# Reading a nanobody interface on GrpE

An arginine on a helix of GrpE, a bacterial co-chaperone, lies near acidic and hydrophobic side chains, giving a nanobody both polar partners and a surface to pack against. The structures described here were computed rather than measured, and every verdict on binding came from a prediction of interface quality.

Target sequence: MSTFDPQRRQQLLETLAQWVDDLAEAEPSPPGAATDEDTAQAPAPDLFTLLSQLTALTRETQLQGRATNRLHTELTGKMDTMNGQIESLGGQVGGLESVVRKVSDVRREARLEVISEILDVRDRFVRGLEEAQRRLAAIPRWSVRFAQRPVLEALVQGNALACERLDDVLRRFEVREIACLGKPFNPTLMQASEVAQTTEAAPGTVLAVFRAGYTTGDRVLRFADVKVATS

Starting nanobody: QVQLVESGGGLVQPGGSLRLSCAASGQLFNYLPMNWVRQPPGKGLEWVSGIGHSRGDKTYADSVEGRFTIIRDNDKKMVYLQMTSLKTEDTAVYYCARTLSPGSPSDYEGQGTQVTVSS

In silico complex, binder last:
């Protein structure tokens, strides 16, 4: 009890005052003093002994209080240290999440860059293939250049194979060509660069594809460039 | 090697319609021209129609222009020949052929499909 109830404090003071009064009225008998009568009483506890024991108890109570306060301070200090360590770990986890996000973004950007380069290479091979096929078609059967046909045919076949290998790579990246020919124009996937009047297709039908479009998953990598029927 | 399987032939009356199909397997379909050729009874091979690989360029023999339509689906590796206003002279075995250039057919690899137009 760090503080007494005021009523208990008053009772204690009154008790102590009574004890002091009782001691002042008591006549101490010297040890070994002769006594005339057979009045044997057990020795009353010595007041000095009681005060000494009370002092010792008070000191021990104070020592226990100080030890309890040191333990509380030490536990509170360790809890503050643990809370600081938890907060630091929270910051480190946040930092790791940021790094993981950055690595994921870099990896995605690199993938898209590689896909873009593959599409550029494919476009060049397709153009080369179309040119070689045009030159083959231009060689007359009776021309002296007719002996060159097996070489040009091998180049066409080699370019066509290269284009198919690039398509295999694109499929592994989930890249798909946008299906356009004969389908309704879709402005989310296609760009109409020409229109033509025709009676052979419904208005809004794709008549030709000038440049292929591509998707990866749900994302459009490149719009198709198309010719659309009009009324 | 490309394997070509023709189907959809049959017997039809003059003026009727028929759609032939060519299923391709193997490599080198998407980037090479595809053609239909036919062999009438007792005659040599006659080129009917061709289609380019990427832009849908279509060509037809004079005898079939306006009546036949060639269609290509690279996703399904299919070529179709939609025939309308059929005549008795259209009777032939129809073959699908891959070529390296227009007018230079490589080996025909299918069995063909018979189309017979008679009343």
């Amino acid at each position: 009890m760090s503080t007494f109830d005021p009523q208990r404090r008053q009772q204690l003071l009154e008790t102590l005052a009574q004890w002091v009064d009782d001691l002042a009225e008591a006549e101490p008998s010297p040890p070994g003093a002769a006594t005339d009568e057979d009045t044997a009483q057990a020795p009353a506890p010595d007041l000095f002994t009681l005060l000494s024991q009370l002092t010792a108890l008070t000191r021990e109570t104070q020592l226990q209080g100080r030890a309890t306060n040191r333990l509380h301070t030490e536990l509170t200090g360790k809890m503050d240290t643990m809370n600081g360590q938890i907060e630091s770990l929270g910051g480190q986890v946040g930092g790791l999440e940021s790094v993981v996000r950055k690595v994921s973004d870099v990896r995605r950007e690199a993938r898209l860059e590689v896909i873009s380069e593959i599409l550029d290479v494919r476009d060049r091979f397709v153009r080369g293939l179309e040119e070689a096929q045009r030159r083959l078609a231009a060689i007359p059967r009776w021309s002296v250049r007719f002996a060159q046909r097996p070489v040009l045919e091998a180049l066409v076949q080699g370019n066509a194979l290269a284009c198919e290998r690039l398509d295999d790579v694109l499929r592994r990246f989930e890249v798909r060509e946008i299906a356009c020919l004969g389908k309704p124009f879709n402005p989310t996937l296609m760009q109409a660069s020409e229109v033509a009047q025709t009676t052979e297709a419904a208005p809004g039908t794709v008549l030709a594809v000038f440049r292929a479009g591509y998707t990866t998953g749900d994302r459009v990598l490149r719009f198709a460039d198309v010719k659309v029927a009009t009324s | 090697q490309v394997q070509l399987v023709e189907s959809g032939g049959g017997l039809v009356q003059p003026g009727g319609s028929l759609r032939l199909s060519c299923a391709a397997s193997g490599q080198l379909f998407n980037y090479l021209p595809m053609n239909w050729v036919r062999q009438p009874p007792g005659k040599g091979l006659e080129w009917v129609s061709g289609i380019g690989h990427s832009r849908g360029d279509k060509t037809y023999a004079d005898s079939v222009e306006g009546r036949f339509t060639i269609i290509r689906d690279n996703d399904k590796k299919m070529v179709y020949l939609q025939m309308t206003s059929l005549k008795t002279e259209d009777t032939a075995v129809y073959y699908c052929a891959r070529t390296l250039s227009p007018g230079s057919p490589s080996d025909y690899e299918g069995q063909g499909t018979q189309v017979t137009v008679s009343s």

Numbering runs sequentially along each chain, not by an antibody scheme. Each design made one edit to the best design so far, called the reference.

## CDR1 and CDR2 against the helices

Y31→I, in the binder's CDR1, caused a large predicted loss. The tyrosine had hydrogen-bonded to target R122 and D167 and lain against L129, A160, C163 and E164. Isoleucine has neither the ring nor the hydroxyl, which probably explains the loss, although the variant could not be placed reliably.

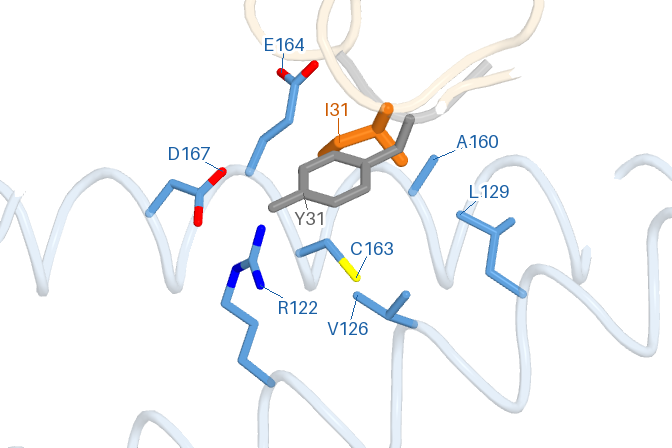
Y31→I overlaid on the earlier pose, with the old side chain gray, the new one orange and target residues, including R122, L129 and D167, blue. Throughout, dashed lines are the polar contacts of just the one model drawn; the discussion ignores those that don't recur across predictions.

S54→N, in CDR2, ranked higher and became the reference. Serine's hydrogen bond to target E130 disappeared and the asparagine only grazed L181, but binder H53 gained its own hydrogen bond to E130. The benefit may therefore have come through the neighbouring residue.

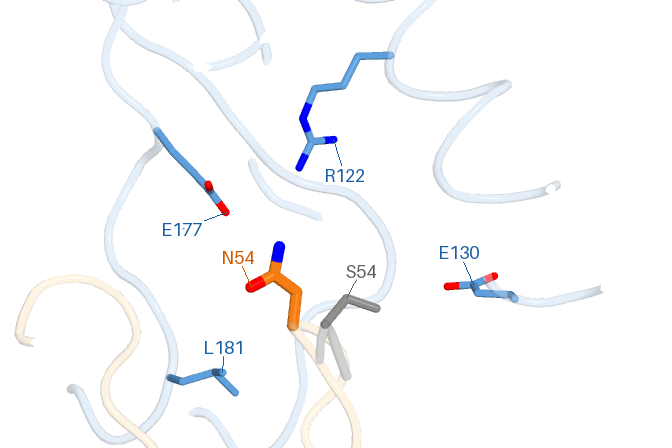
S54→N with target R122, E130, E177 and L181.

## The margins of CDR2 and CDR3

D107→L, near the end of CDR3, was predicted to impair binding and was dropped. Aspartate had brushed target Q157, whereas leucine found no lasting partner. Binder R55 gained a salt bridge to target E177, so the contacts do not readily explain the loss.

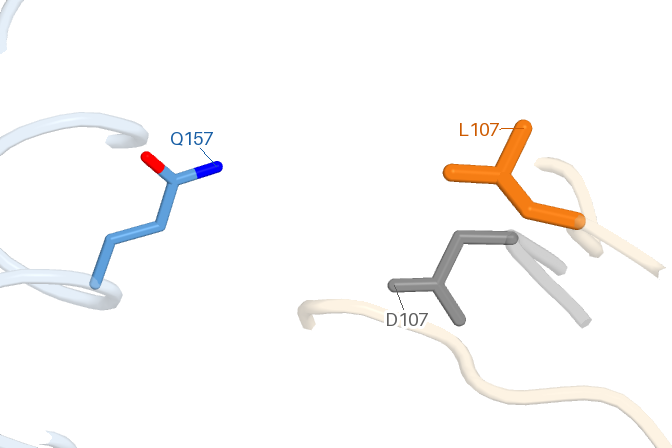
D107→L with target Q157.

R55→G, in CDR2, brought a predicted gain and was carried forward. Arginine had made no consistent contact in the reference, while glycine sat lightly against target L181, L207 and A208. Binder N54 now packed against target V209 and hydrogen-bonded to its backbone, and binder P33 met target Q133. Removing the side chain plausibly let the loop approach the target's strand, outweighing the loss of binder F29's backbone bond to E164 and Y31's packing against D167.

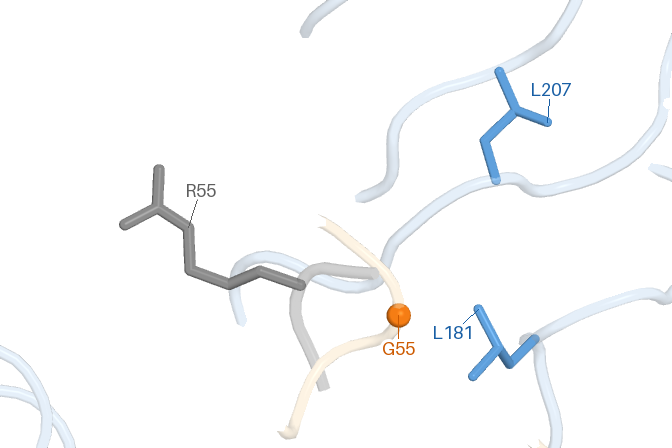
R55→G near target L181 and L207, with the old binder overlaid on the new pose.

With P102→L, in CDR3, the modelled interaction got stronger, and this design became the reference. Both residues only skimmed target A137, and binder P33 lost its packing against target Q133. Replacing proline may have relaxed the loop, but the contacts offer no explanation.

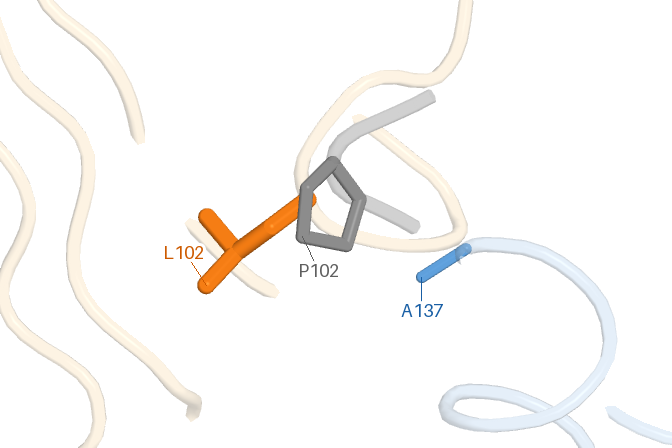
P102→L with target A137.

## CDR2 beside the target's strand

G55→E ranked far lower than the reference. Glutamate packed against target L181, which glycine had hardly reached, but binder N54 lost both its backbone and side-chain hydrogen bonds to target V209. Contacts also changed at binder Y31 and G103. The likeliest cost was that the added side chain pushed CDR2 off the strand.

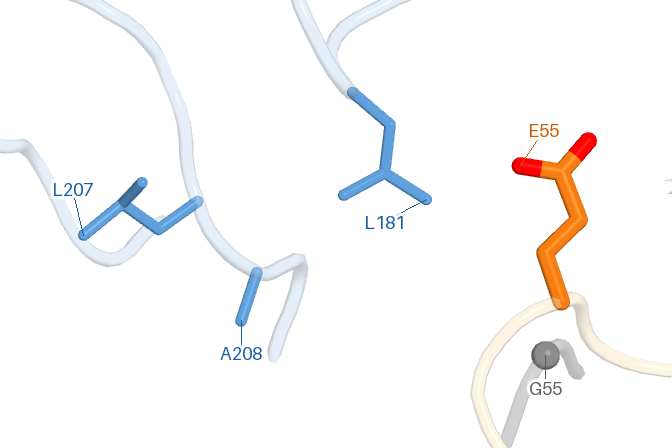
G55→E with target L181, L207 and A208.

G55→H greatly reduced predicted binding, so glycine stayed. Histidine also rested on target L181, while binder N54 lost its hydrogen bonds and packing with target V209. Such similar effects from chemically different side chains suggest a problem of space or backbone shape more than charge.

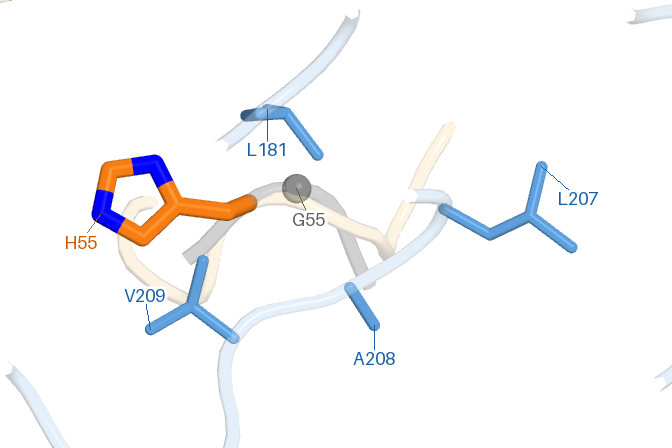
G55→H with target L181, L207, A208 and V209.

## CDR3 and CDR1 along the helical face

G103→L, in CDR3, produced a large predicted loss. Glycine had been in faint contact with target R141, whereas leucine held no contact and the binder shifted. Binder P33 and H53 gained packing, but L28 lost its backbone bond to target E164, and Y31 and N54 lost packing against target L129 and V209, respectively. The loop may need glycine's flexibility.

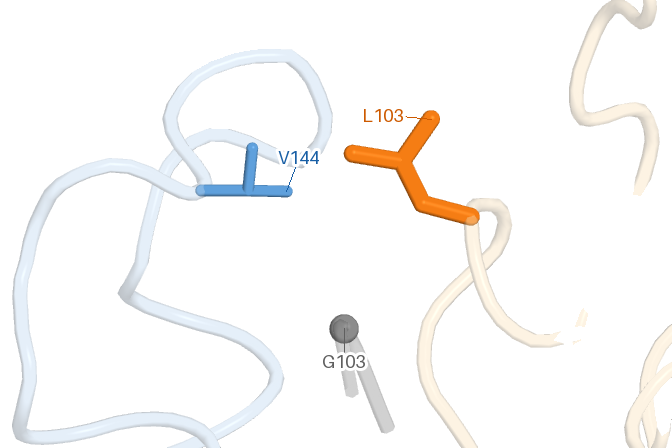
G103→L near target V144, with the old binder overlaid on the new pose.

S101→A, also in CDR3, left predicted binding essentially unchanged and was not kept. Alanine lay against target Q133 and L136 just as serine had, suggesting that the hydroxyl contributed little.

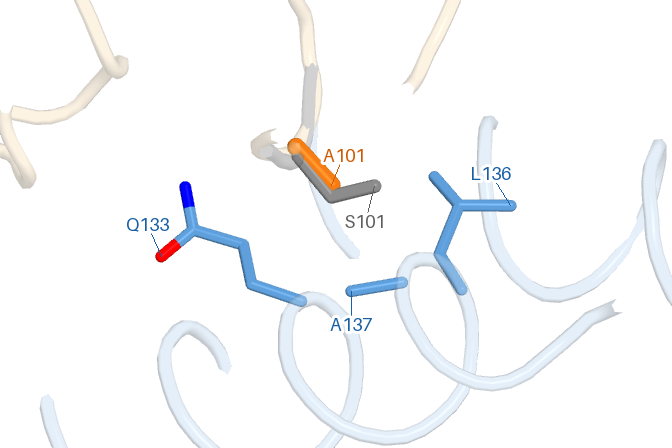
S101→A with target Q133, L136 and A137.

L28→D, in CDR1, made the modelled interaction much weaker. Leucine had covered target A160, L161 and E164, with its backbone hydrogen-bonded to E164. The variant had no dependable pose, but a short, negative side chain would be expected to suit neither the hydrophobic patch nor the adjacent glutamate.

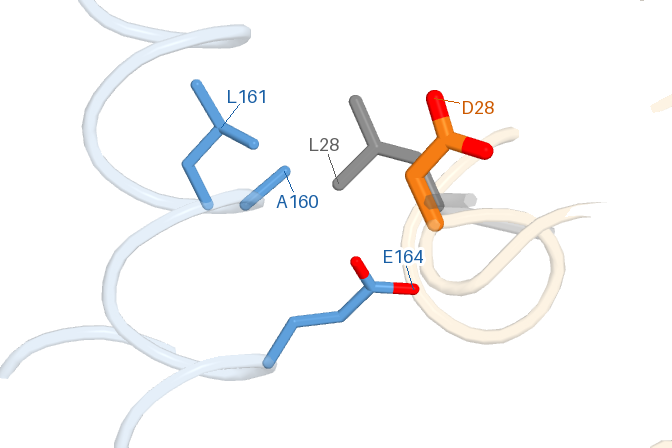
L28→D overlaid on the earlier pose, with target A160, L161 and E164.

## Around the rim of the site

N54→Y, in CDR2, ranked lower. Tyrosine kept the backbone pairing and packing with target V209 and added hydrogen bonds to R122 and E177, while binder D73 gained a salt bridge to target K183. However, asparagine's side-chain bond to the V209 backbone was gone. That bond may have been worth more than the new polar contacts, which must compete with water.

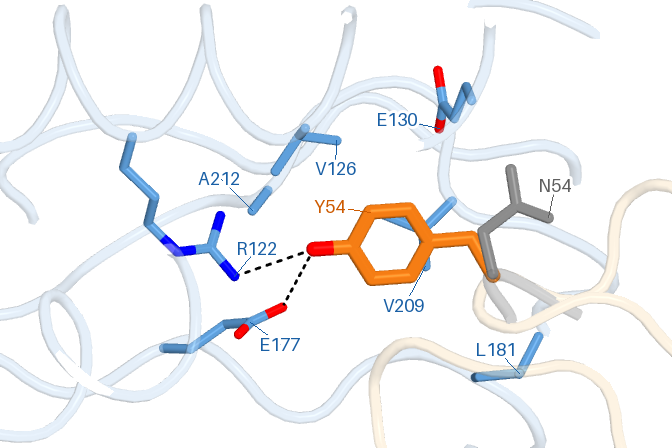
N54→Y with target residues including R122, E177 and V209.

S104→R, in CDR3, was predicted to impair binding severely. Serine had just reached target L136 and R149. A long, positive side chain could crowd this spot or repel R149, though the variant's placement was too uncertain to tell.

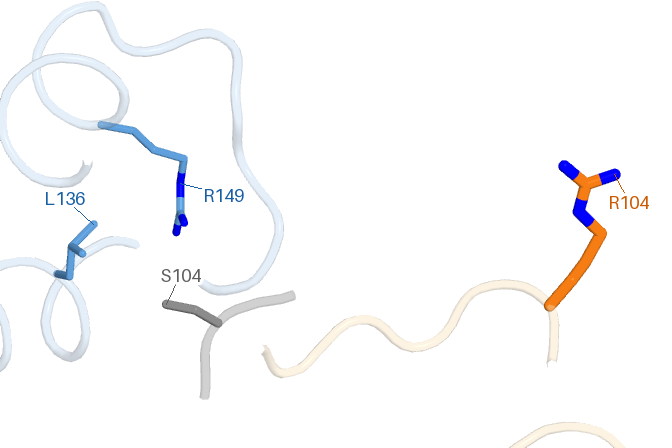
S104→R overlaid on the earlier pose, with target L136 and R149.

G55→L, in CDR2, gave a predicted loss. Leucine made fuller contact with target L181 than glycine had, but binder N54 lost its backbone pairing and packing with target V209, and binder K58 lost its salt bridge to target E200. Even a hydrophobic partner for L181 apparently could not repay the disturbance at the strand.

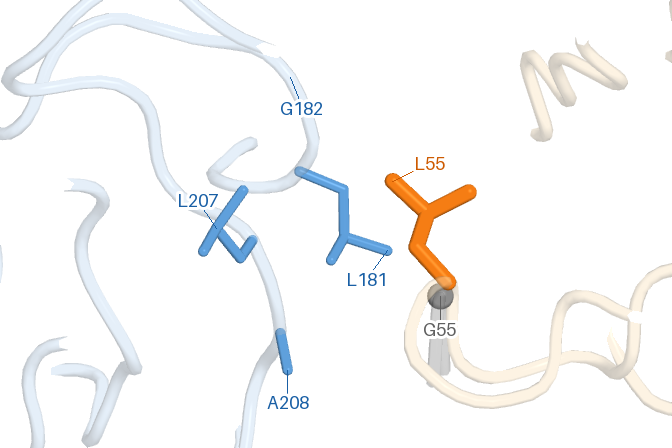
G55→L with target L181, G182, L207 and A208.

L28→W, in CDR1, reduced predicted binding. Tryptophan retained leucine's contacts with target A160, L161 and E164 and added Q157, so the contacts alone do not account for the result. Taken with the aspartate design, it suggests that this patch prefers a hydrophobic side chain of moderate size.

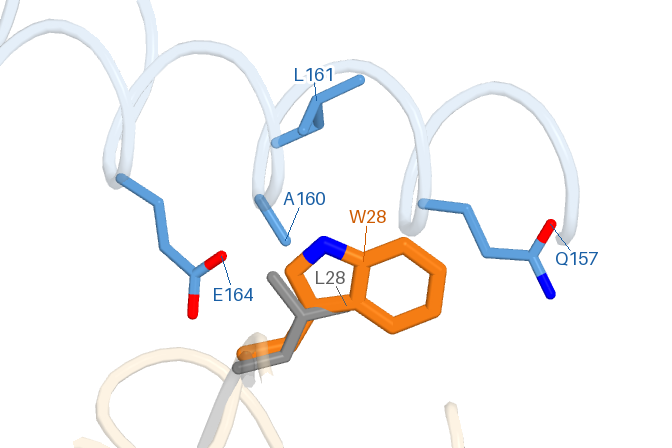
L28→W with target Q157, A160, L161 and E164.

S104→A, in CDR3, ranked about level with the reference, which stayed in place. Serine's marginal contacts with target L136 and R149 vanished, implying that they had added little.

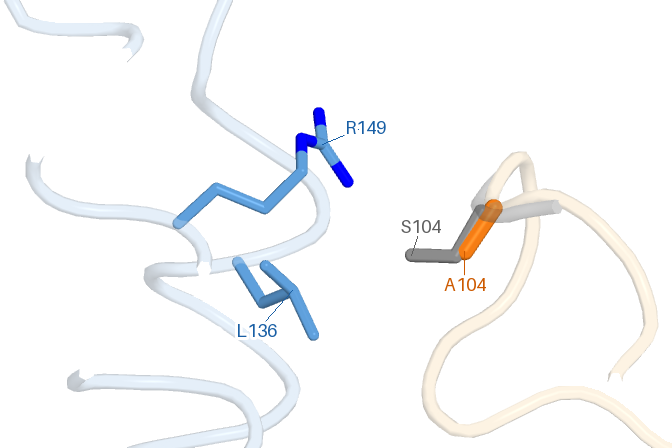
S104→A with target L136 and R149.

With P33→N, at the end of CDR1, the modelled interaction got far weaker. Proline had only grazed target Q133, whereas asparagine packed against it and hydrogen-bonded through both backbone and side chain. Binder Q27 and D75 also gained contacts. Yet binder Y31 lost its hydrogen bond and packing with target R122, and L28 lost its backbone bond to target E164. Proline's rigidity probably helped hold those CDR1 residues in position.

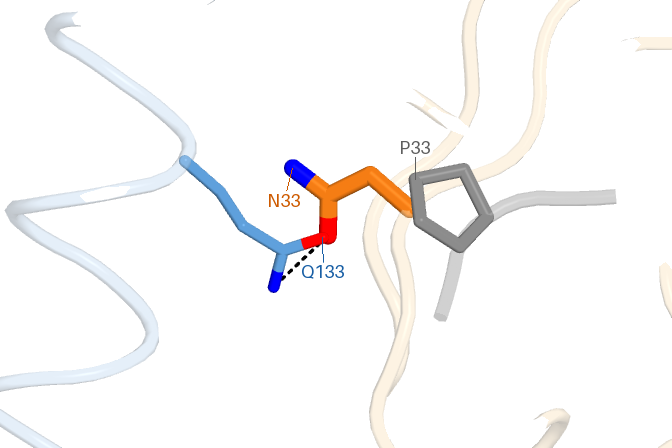
P33→N with target Q133.

S104→W, in CDR3, led to a predicted loss. Tryptophan exchanged light contacts with target L136 and R149 for an equally light one with R141. Binder S101 gained packing against target A137, but L100 lost its backbone bond to target Q133, and binder D75 left target A179. With alanine tolerated and arginine disfavoured, the position seemed to suit small residues.

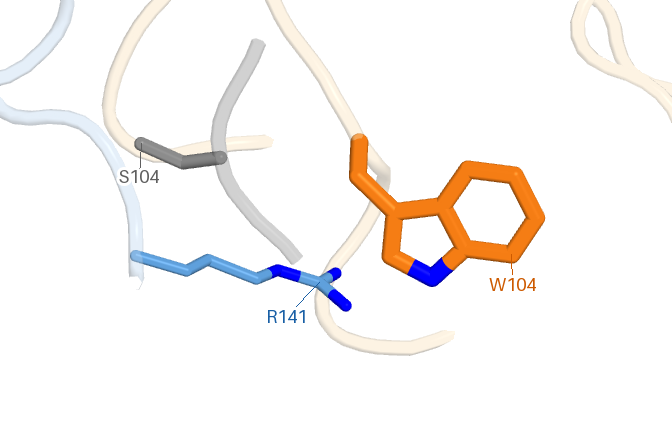
S104→W near target R141, with the old binder overlaid on the new pose.

## The whole interface

The best design overall combined S54→N, R55→G and P102→L. It ranked far higher than the start, and its interface was predicted with confidence.

Final nanobody: QVQLVESGGGLVQPGGSLRLSCAASGQLFNYLPMNWVRQPPGKGLEWVSGIGHNGGDKTYADSVEGRFTIIRDNDKKMVYLQMTSLKTEDTAVYYCARTLSLGSPSDYEGQGTQVTVSS

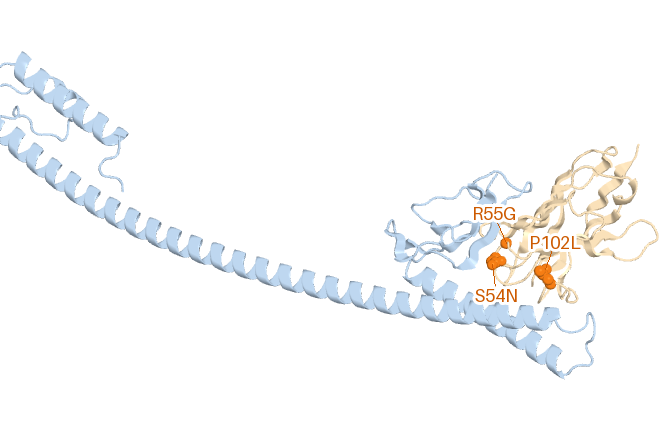
The final complex, with the target pale blue, the binder pale orange and the side chains that differ from the start as orange spheres.

On GrpE's helices, the predictions favour a tyrosine at binder position 31, able to bond with target R122 and D167 while packing against L129 and A160. They also favour a medium-sized hydrophobic residue at 28, over target A160 and L161, and proline at 33. Binder H53 met target E130, and L100 lay against target E153, V156 and Q157, though neither was edited.

At the target's strand, the predictions favour asparagine at binder position 54 and glycine at 55, a pairing that allowed hydrogen bonds to the V209 backbone. Binder K58, Y60 and T69 added untested contacts with target E200. In CDR3, the preferred residues were serine or alanine at 101 and 104, leucine over proline at 102, and glycine at 103.

The edits to avoid, by these predictions, are an acidic or very large residue at 28, isoleucine at 31, bulk at 54, 55, 103 or 104, and leucine at 107. Extra local contacts did not improve predicted binding when they cost the binder its hydrogen bonds to target R122 or V209.